A helical minibinder against Streptomyces GrpE

The starting design is an 89-residue minibinder that lays its first and third helices against a largely helical, hydrophobic surface of the Streptomyces protein GrpE.

Target sequence: MQRDRLAIREIAVANVLSGLLPVLDAIDRAREHGEVTGGLKAVADVLENHLAGLGLETVGMPGEPFDPTRHEAVTHELSDTVQQPTCATVLRRGYRVGDQLLRPAQVSVAEPPDRETSQQPPSHPA

Starting design: MDEIFREIAEELIAVLILIRQFLRNPKMSPKEIREEFRRRFRRINRLYRRADSEFARELLEPIRDFLVKVRAFMLRRAEEREEEEEEER

Computed backbone of the complex, before any changes:
Amino acid sequence: MQRDRLAIREIAVANVLSGLLPVLDAIDRAREHGEVTGGLKAVADVLENHLAGLGLETVGMPGEPFDPTRHEAVTHELSDTVQQPTCATVLRRGYRVGDQLLRPAQVSVAEPPDRETSQQPPSHPA
Amino acid sequence: MDEIFREIAEELIAVLILIRQFLRNPKMSPKEIREEFRRRFRRINRLYRRADSEFARELLEPIRDFLVKVRAFMLRRAEEREEEEEEER
């Protein structure tokens, strides 16, 4: 039963790594403020590579199609540049280990506008 | 702040390397695991006392919880291995 043993190992790894999510969020906040640069960026990259080696995968990337099994929509916005509901902004990254979703990503969803108004007055889109 | 954050990340990296090595070759005894983590908790506690910001302390608290989980996982695995070896012998 090789698949069952791999799934049990994935569950054990997921349980252990779930404790790091607040640390990963803190690193993300530091990146947003431009505080992860130079040597510190290199160390953070190495950390993330080791997490990937344990099977940790990020969930939630801008431009990714919205998937309610992996993403939690926090807000919605209209966009002329998307053909389907799409993750516009990732507010908090999700994570998984193999088939084990540790948490969904929290995202802003961009949706195509309604086609009912085919010709609009001359105004600038927001 | 950058220095304490770098030290925190390096401690995490060391633990992740330890986990990968253990999963590949789980030869550490329960005694060795307890001694290893005693040293690691000592280092984390030293970082906590050196932290001069609430942010650094808020990082270190979930890291302590993570270390507890890793230690428990490794001990359980090592104890299971010793029991299997005794039964097969």
């Amino acid at each position: 039963m090789q698949r069952d043993r791999l799934a049990i190992r994935e569950i054990a790894v997921a349980n252990v790594l779930s404790g790091l999510l607040p640390v990963l969020d803190a690193i993300d906040r530091a990146r947003e403020h431009g505080e992860v640069t130079g040597g510190l960026k290199a160390v953070a990259d190495v950390l993330e590579n080791h997490l990937a080696g344990l099977g940790l995968e990020t969930v939630g990337m801008p431009g990714e199609p919205f998937d309610p099994t992996r993403h939690e929509a926090v807000t919605h916005e209209l966009s002329d540049t998307v053909q389907q509901p799409t993750c516009a902004t990732v507010l908090r990254r999700g994570y998984r280990v193999g088939d084990q979703l540790l948490r969904p990503a929290q995202v802003s969803v961009a949706e195509p506008p309604d086609r009912e108004t085919s010709q609009q007055p001359p105004s600038h889109p927001a | 702040m950058d220095e304490i954050f770098r030290e925190i990340a390096e401690e995490l990296i060391a633990v992740l390397i330890l986990i990968r090595q253990f999963l590949r070759n789980p030869k550490m005894s329960p005694k060795e695991i307890r001694e290893e983590f005693r040293r690691r908790f000592r280092r984390i506690n030293r970082l906590y006392r050196r932290a001069d910001s609430e942010f650094a302390r808020e990082l270190l608290e979930p890291i302590r919880d993570f270390l507890v989980k890793v230690r428990a996982f490794m001990l359980r695995r090592a104890e299971e291995r010793e029991e299997e070896e005794e039964e097969e012998r």

On binder helix 1, Phe5, Leu12, Ile13 and Leu16 cover target residues including Leu20, Ile27, Leu40, Leu47 and Leu51. On binder helix 3, Phe55, Leu59, Ile63, Phe66 and Phe73 follow the target from Ala26 back to Ala12. All structures and outcomes here are computed, and none has been tested experimentally. Each variant is built on and compared with the baseline, the best design up to that point.

1. What does p.Phe66Trp do in binder helix 3? Prediction: The variant ranks better and becomes the baseline. Phe66 lay against target Val16, Leu17 and Leu20. Trp66 rests on target Gly19 and Leu20 and forms a hydrogen bond to the backbone of Val16. The gain plausibly comes from the indole, which offers an NH donor that phenylalanine lacks and a broad face to cover the space above a glycine.

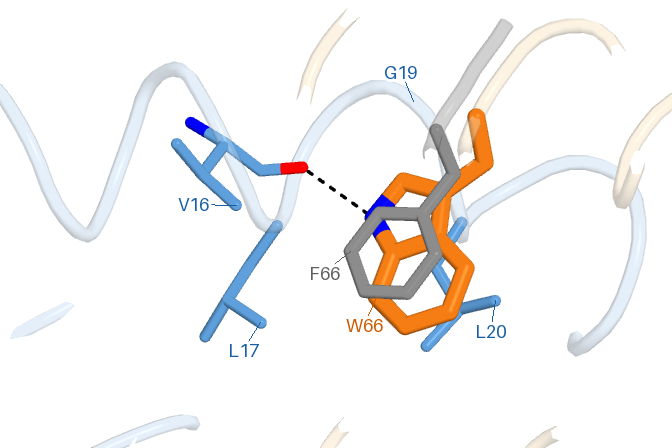
The site of p.Phe66Trp, with the old side chain in gray, the new one in orange and target Val16, Leu17, Gly19 and Leu20 in blue. Only one of the repeated predictions is pictured each time, with dashes for its possible hydrogen bonds; a bond that most other predictions lack is treated as absent in the text.

2. How does p.Arg77Glu, farther along helix 3, compare? Prediction: The ranking is essentially unchanged, and the baseline stays. Arg77 had no lasting contact with the target, whereas Glu77 forms a salt bridge with target Arg9. The charges are complementary, but an ion pair at the edge of an interface may do little more than replace interactions with water.

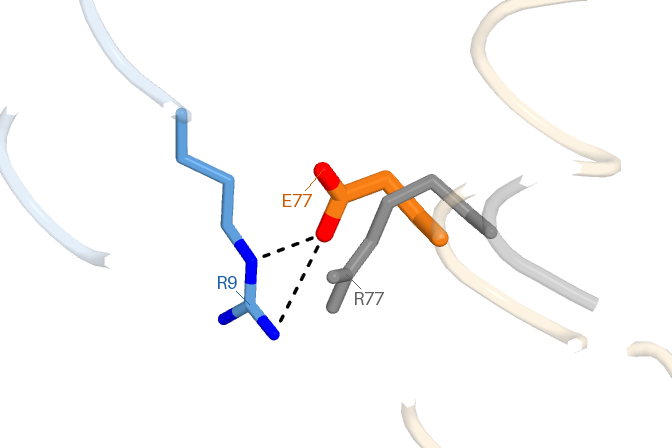
A close view of p.Arg77Glu with target Arg9.

3. What follows from p.Ile19Phe/p.Arg20Lys/p.Arg77Glu? Prediction: Affinity is predicted to be higher, and all three replacements enter the baseline. In helix 1, Ile19 only grazed target Val16, while Phe19 packs against both Val13 and Val16. Lys20 touches target Leu54 as arginine did, and Glu77 again pairs with target Arg9. Binder Leu16 also gains target Leu20, and binder Ile13 loses His50. Since Glu77 alone was neutral, fuller hydrophobic coverage by Phe19 is an attractive explanation, though its effect cannot be separated from the others.

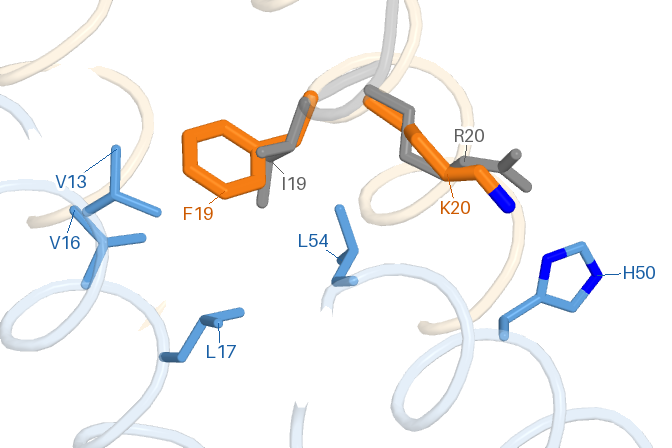
The replacements p.Ile19Phe/p.Arg20Lys beside target Val13, Val16, Leu17, His50 and Leu54.

4. What is the effect of p.Leu12Phe in helix 1? Prediction: This variant is predicted to bind worse and is set aside. Phe12 keeps leucine's contacts with target Leu20 and Leu47 and adds Val23. Elsewhere, binder Leu16 gains target Leu54, while binder Glu58 leaves Ala26. A rigid ring may crowd a site that leucine already fills, shifting the helices even as it touches more of the target.

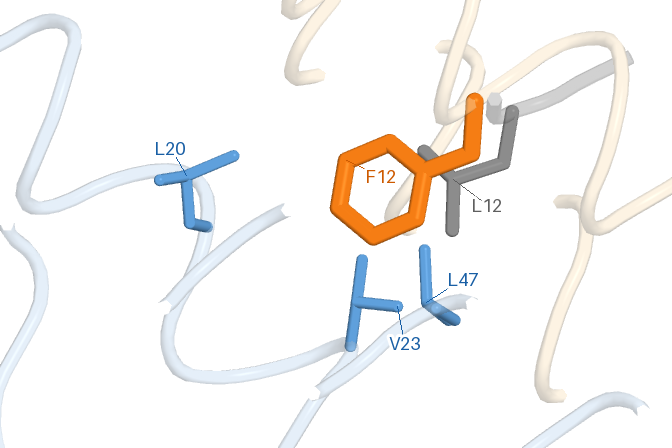
Target Leu20, Val23 and Leu47 around p.Leu12Phe.

5. How does p.Phe73Met fare in helix 3? Prediction: It ranks worse, so Phe73 remains. The ring covered target Ala12, Val13 and Val16, and methionine holds only Ala12 and Val16. Binder Leu23 gains packing on target Arg9, but binder Leu16 loses Leu20. A narrow, flexible chain probably covers this patch of small hydrophobic residues less well than a flat ring does.

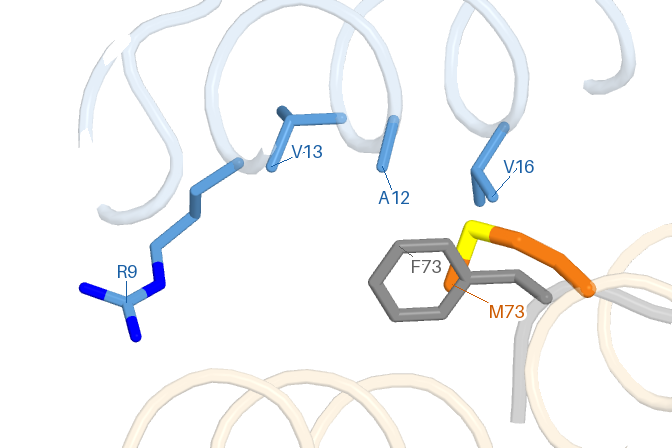
The site of p.Phe73Met, showing target Arg9, Ala12, Val13 and Val16.

6. What happens with p.Leu23Phe/p.Glu84Phe, in helices 1 and 3 respectively? Prediction: Expected affinity is lower, and neither replacement is kept. Like leucine, Phe23 makes a backbone hydrogen bond to target Arg9 and touches Val13, and it also leans on Arg9. Glu84 brushed target Arg5, whereas Phe84 finds no stable partner. Leaving a hydrophobic ring unpaired could be costly, but the contacts do not show which replacement is responsible.

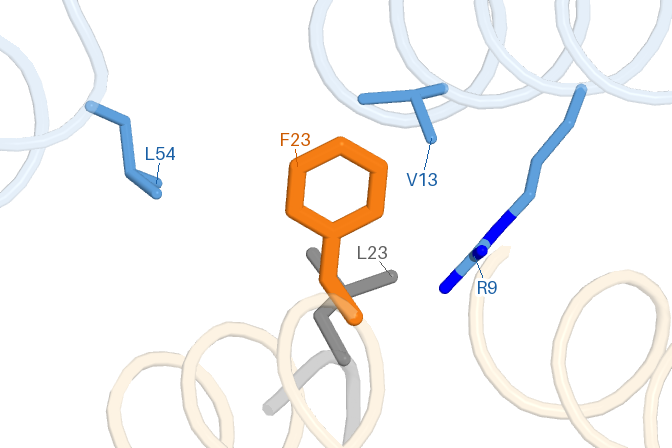
A close view of p.Leu23Phe with target Arg9, Val13 and Leu54.

7. Where does p.Val70Phe, in helix 3, leave the design? Prediction: It ranks about level with the baseline and is not adopted. Valine and phenylalanine both merely skim target Val16. Binder Leu16 trades target Leu20 for His50, binder Phe55 gains Leu40, and binder Ile13 loses Leu47. The extra bulk seems to rearrange nearby packing without finding a pocket of its own.

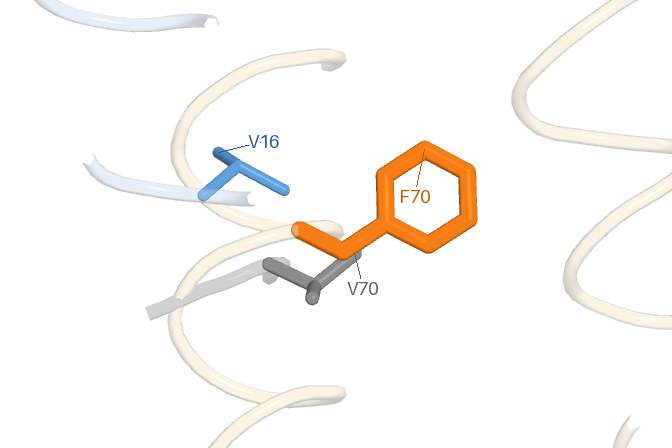
Target Val16 beside p.Val70Phe.

8. What does p.Phe73Lys do? Prediction: The variant is predicted to bind far worse and is dropped. Where Phe73 packed on target Ala12, Val13 and Val16, lysine makes only glancing contact with Ala12 and Val16, although binder Ile13 regains target His50. Lysine likely leaves the hydrophobic patch uncovered while bringing a positive charge near target Arg9. This fits the smaller loss with methionine, which at least remains nonpolar.

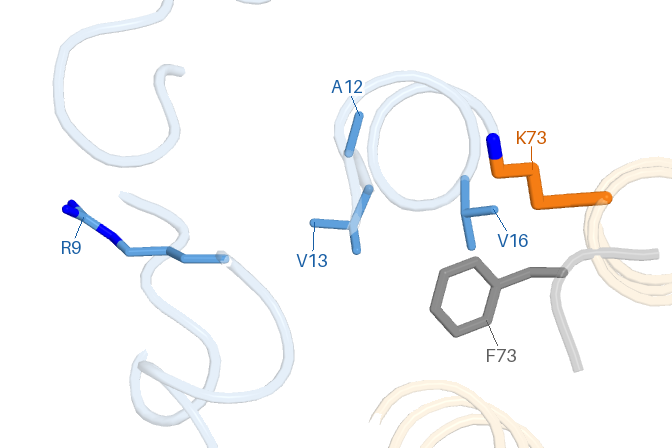
The replacement p.Phe73Lys with target Arg9, Ala12, Val13 and Val16.

9. How does p.Phe5Trp/p.Leu12Phe perform in helix 1? Prediction: The pair ranks worse, leaving the baseline in place. Trp5 touches target Leu40 just as Phe5 did. Phe12 again adds target Val23 to Leu20 and Leu47, and binder Glu58 again loses Ala26. Binder Leu16 shifts from target Leu20 toward His50 and Leu54. Phe12 was unfavorable alone and could account for this result, with no sign that tryptophan compensates.

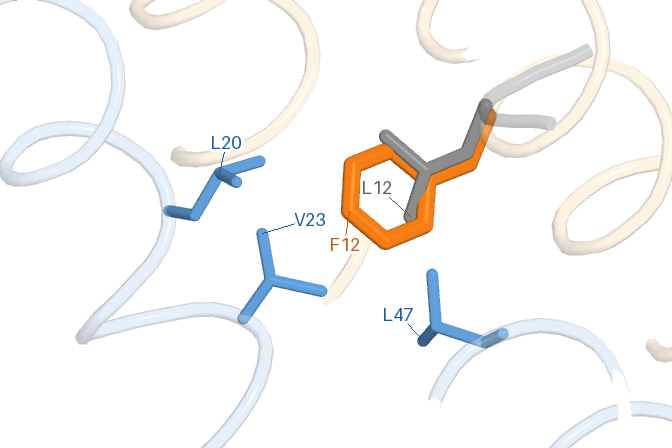
The p.Leu12Phe replacement of this variant among target Leu20, Val23 and Leu47.

10. What comes of p.Ala9Leu/p.Pro62Asp? Prediction: Predicted affinity is higher, and both replacements join the baseline. In helix 1, Ala9 reached only target Val43, while Leu9 spans Ile27, Val43 and Ala44. In helix 3, Asp62 keeps proline's contact with target Pro22 but gives up Val23. Binder Phe5 gains target Ile27, and binder Arg6 and Glu10 gain Val43. Meanwhile, binder Phe55 loses target Ala30, and binder Glu58 loses Ala26 and a salt bridge with Arg29. Leucine may fill a hydrophobic hollow, and removing proline may relax helix 3, but neither replacement is tested alone.

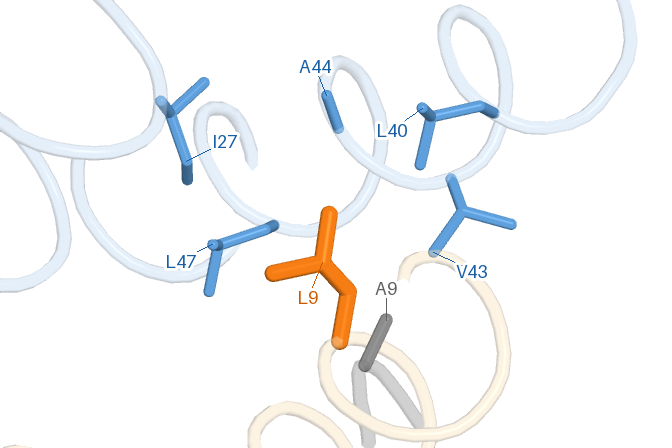
Target Ile27, Leu40, Val43, Ala44 and Leu47 around p.Ala9Leu.

11. What is the outcome of p.Leu9Ile/p.Leu16Asp/p.Phe19Leu, all in helix 1? Prediction: The variant ranks far worse and is discarded. It cannot be placed reliably on the target, so its contacts are unknown. In the baseline, Leu9 meets target Ile27, Val43 and Ala44, Leu16 meets His50, Leu51 and Leu54, and Phe19 meets Val13, Val16 and Leu54. Asp16 is the likeliest cause, since burying a carboxylate among leucines is costly, but the other replacements may contribute.

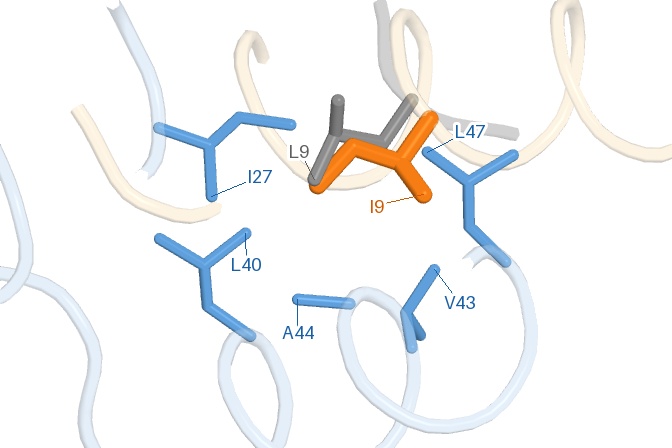
The site of p.Leu9Ile, showing target Ile27, Leu40, Val43, Ala44 and Leu47.

12. How does p.Asp2Glu/p.Leu9Met/p.Leu23Glu, also in helix 1, compare? Prediction: It is expected to bind worse, and the baseline stands. Asp2 lightly touched target Glu35 and Leu40, while Glu2 has no persistent contact. Met9 retains target Val43 and Ala44 but misses Ile27. Glu23 keeps the backbone hydrogen bond to target Arg9 and the contact with Val13, and exchanges packing on Arg9 for a salt bridge. Lost hydrophobic packing may outweigh the new ion pair, though no single replacement can be blamed.

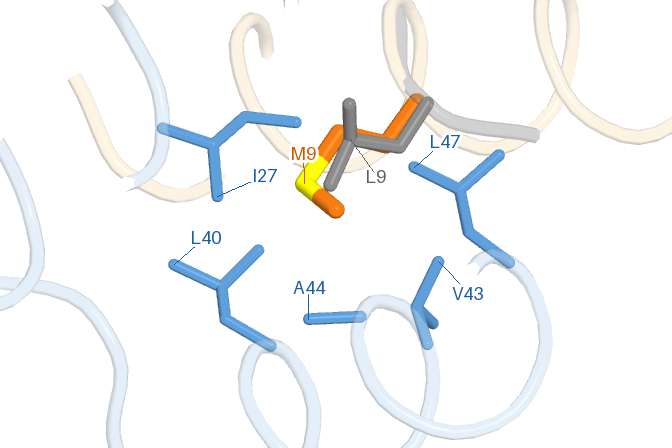
A close view of p.Leu9Met with target Ile27, Leu40, Val43, Ala44 and Leu47.

13. What does p.Phe5Tyr do near the start of helix 1? Prediction: Predicted affinity is about the same, and Phe5 stays. Phenylalanine touched target Ile27, Ala30 and Leu40, whereas tyrosine keeps only Leu40. Binder Phe73 picks up target Val13. The position appears to tolerate a hydroxyl, perhaps because the contact with Leu40, shared by every aromatic residue tried here, is the one that matters most.

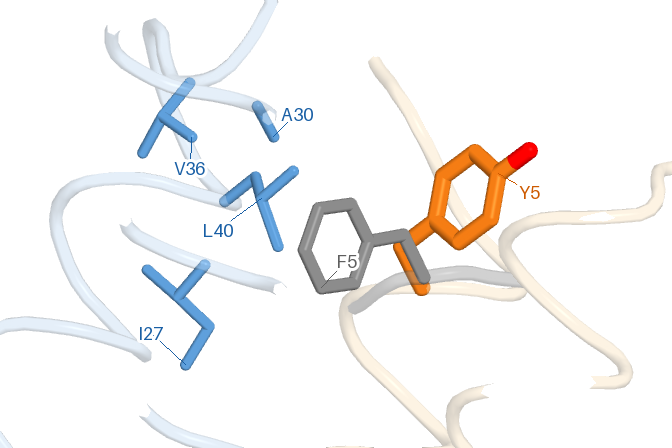
The replacement p.Phe5Tyr beside target Ile27, Ala30, Val36 and Leu40.

14. What results from p.Leu16Val in the middle of helix 1? Prediction: The variant ranks better and takes over as the baseline. The binder's new valine keeps target His50 and Leu51 but no longer reaches Leu54. Binder Lys20 gains target His50, while binder Phe5 loses Ile27 and binder Glu10 loses Val43. These contacts do not readily explain the gain. A smaller side chain may let the helix settle more comfortably while, unlike aspartate, keeping the site nonpolar.

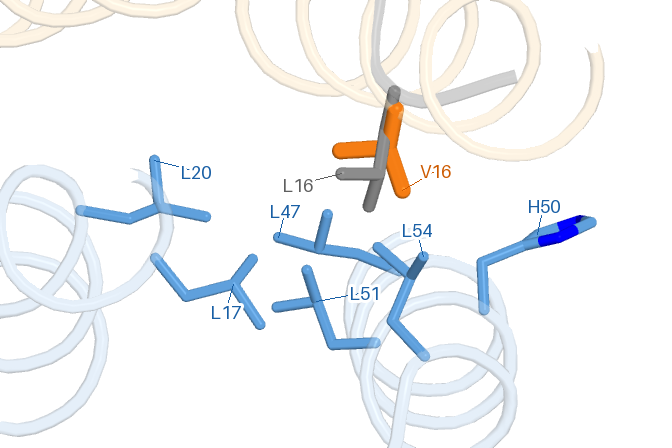
Target Leu17, Leu20, Leu47, His50, Leu51 and Leu54 around p.Leu16Val.

15. How does p.Lys69Leu fare in helix 3? Prediction: The ranking hardly moves, so Lys69 is retained. Lysine lay against target Gly19, and leucine only brushes Asn15, Val16 and Gly19. This position probably sits at the rim, where a more hydrophobic side chain has little to bury.

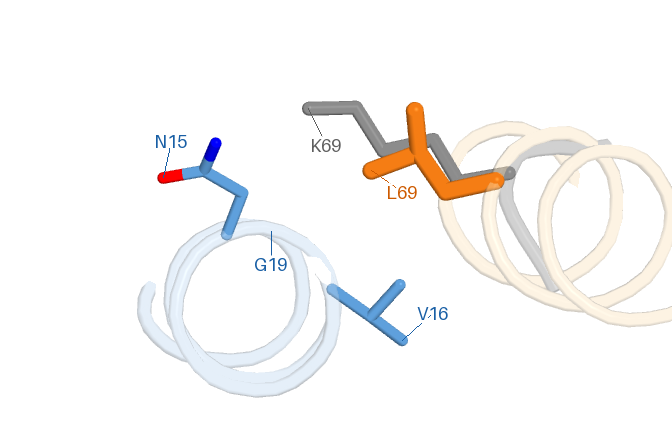
The site of p.Lys69Leu, showing target Asn15, Val16 and Gly19.

16. What is the effect of p.Arg6Ile in helix 1? Prediction: Modelled affinity is effectively unchanged, and the replacement is not carried forward. Arg6 packed on target Val43. Ile6 adds target Gly39 and Leu40, but neighboring binder Phe5 loses Ala30. The changes may offset each other, or the nonpolar stem of arginine may already supply what this spot needs.

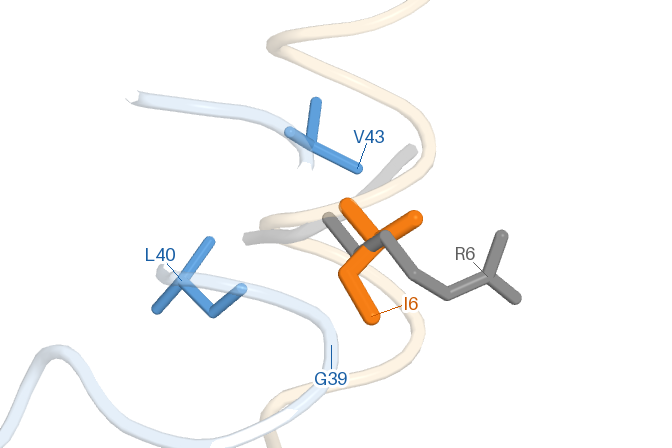
A close view of p.Arg6Ile with target Gly39, Leu40 and Val43.

The best design overall is variant 14, which ranks far better than the start and has a confidently predicted interface. It carries p.Ala9Leu/p.Leu16Val/p.Ile19Phe/p.Arg20Lys/p.Pro62Asp/p.Phe66Trp/p.Arg77Glu.

Final design: MDEIFREILEELIAVVILFKQFLRNPKMSPKEIREEFRRRFRRINRLYRRADSEFARELLEDIRDWLVKVRAFMLREAEEREEEEEEER

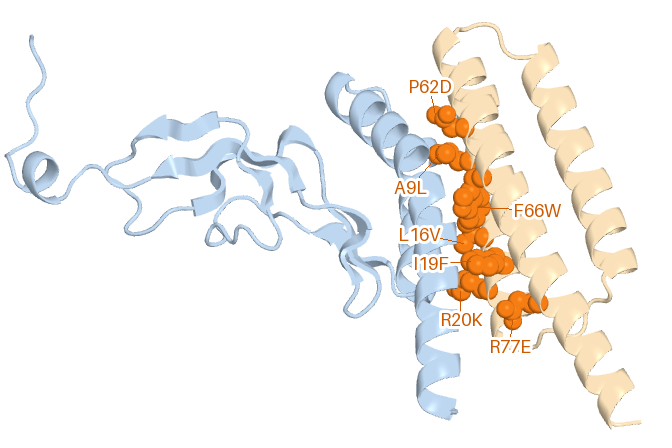
The whole final complex, with the target in pale blue, the binder in pale orange and side chains that differ from the start as orange spheres.

The predictions favor a binder that covers this target with well-fitted hydrophobic side chains. On binder helix 1, that means an aromatic residue at 5 against target Leu40, leucine at 12 against Leu20 and Leu47, and a compact valine at 16 against His50 and Leu51. Binder Leu9, Phe19 and Lys20 also belong to the favored design, with Lys20 forming a hydrogen bond to target His50, although each arrived with other replacements. Binder Ile13, Ile17, Phe55, Leu59 and Ile63 supply further packing but were never varied.

On binder helix 3, the predictions favor tryptophan at 66, which covers target Gly19 and Leu20 and bonds to the backbone of Val16, and phenylalanine at 73 over Ala12, Val13 and Val16. They disfavor phenylalanine at binder position 12, methionine and especially lysine at 73, and probably a charge at 16. Greater hydrophobicity at binder positions 6, 69 or 70 brings no predicted benefit, nor does a salt bridge from 77 to target Arg9 on its own.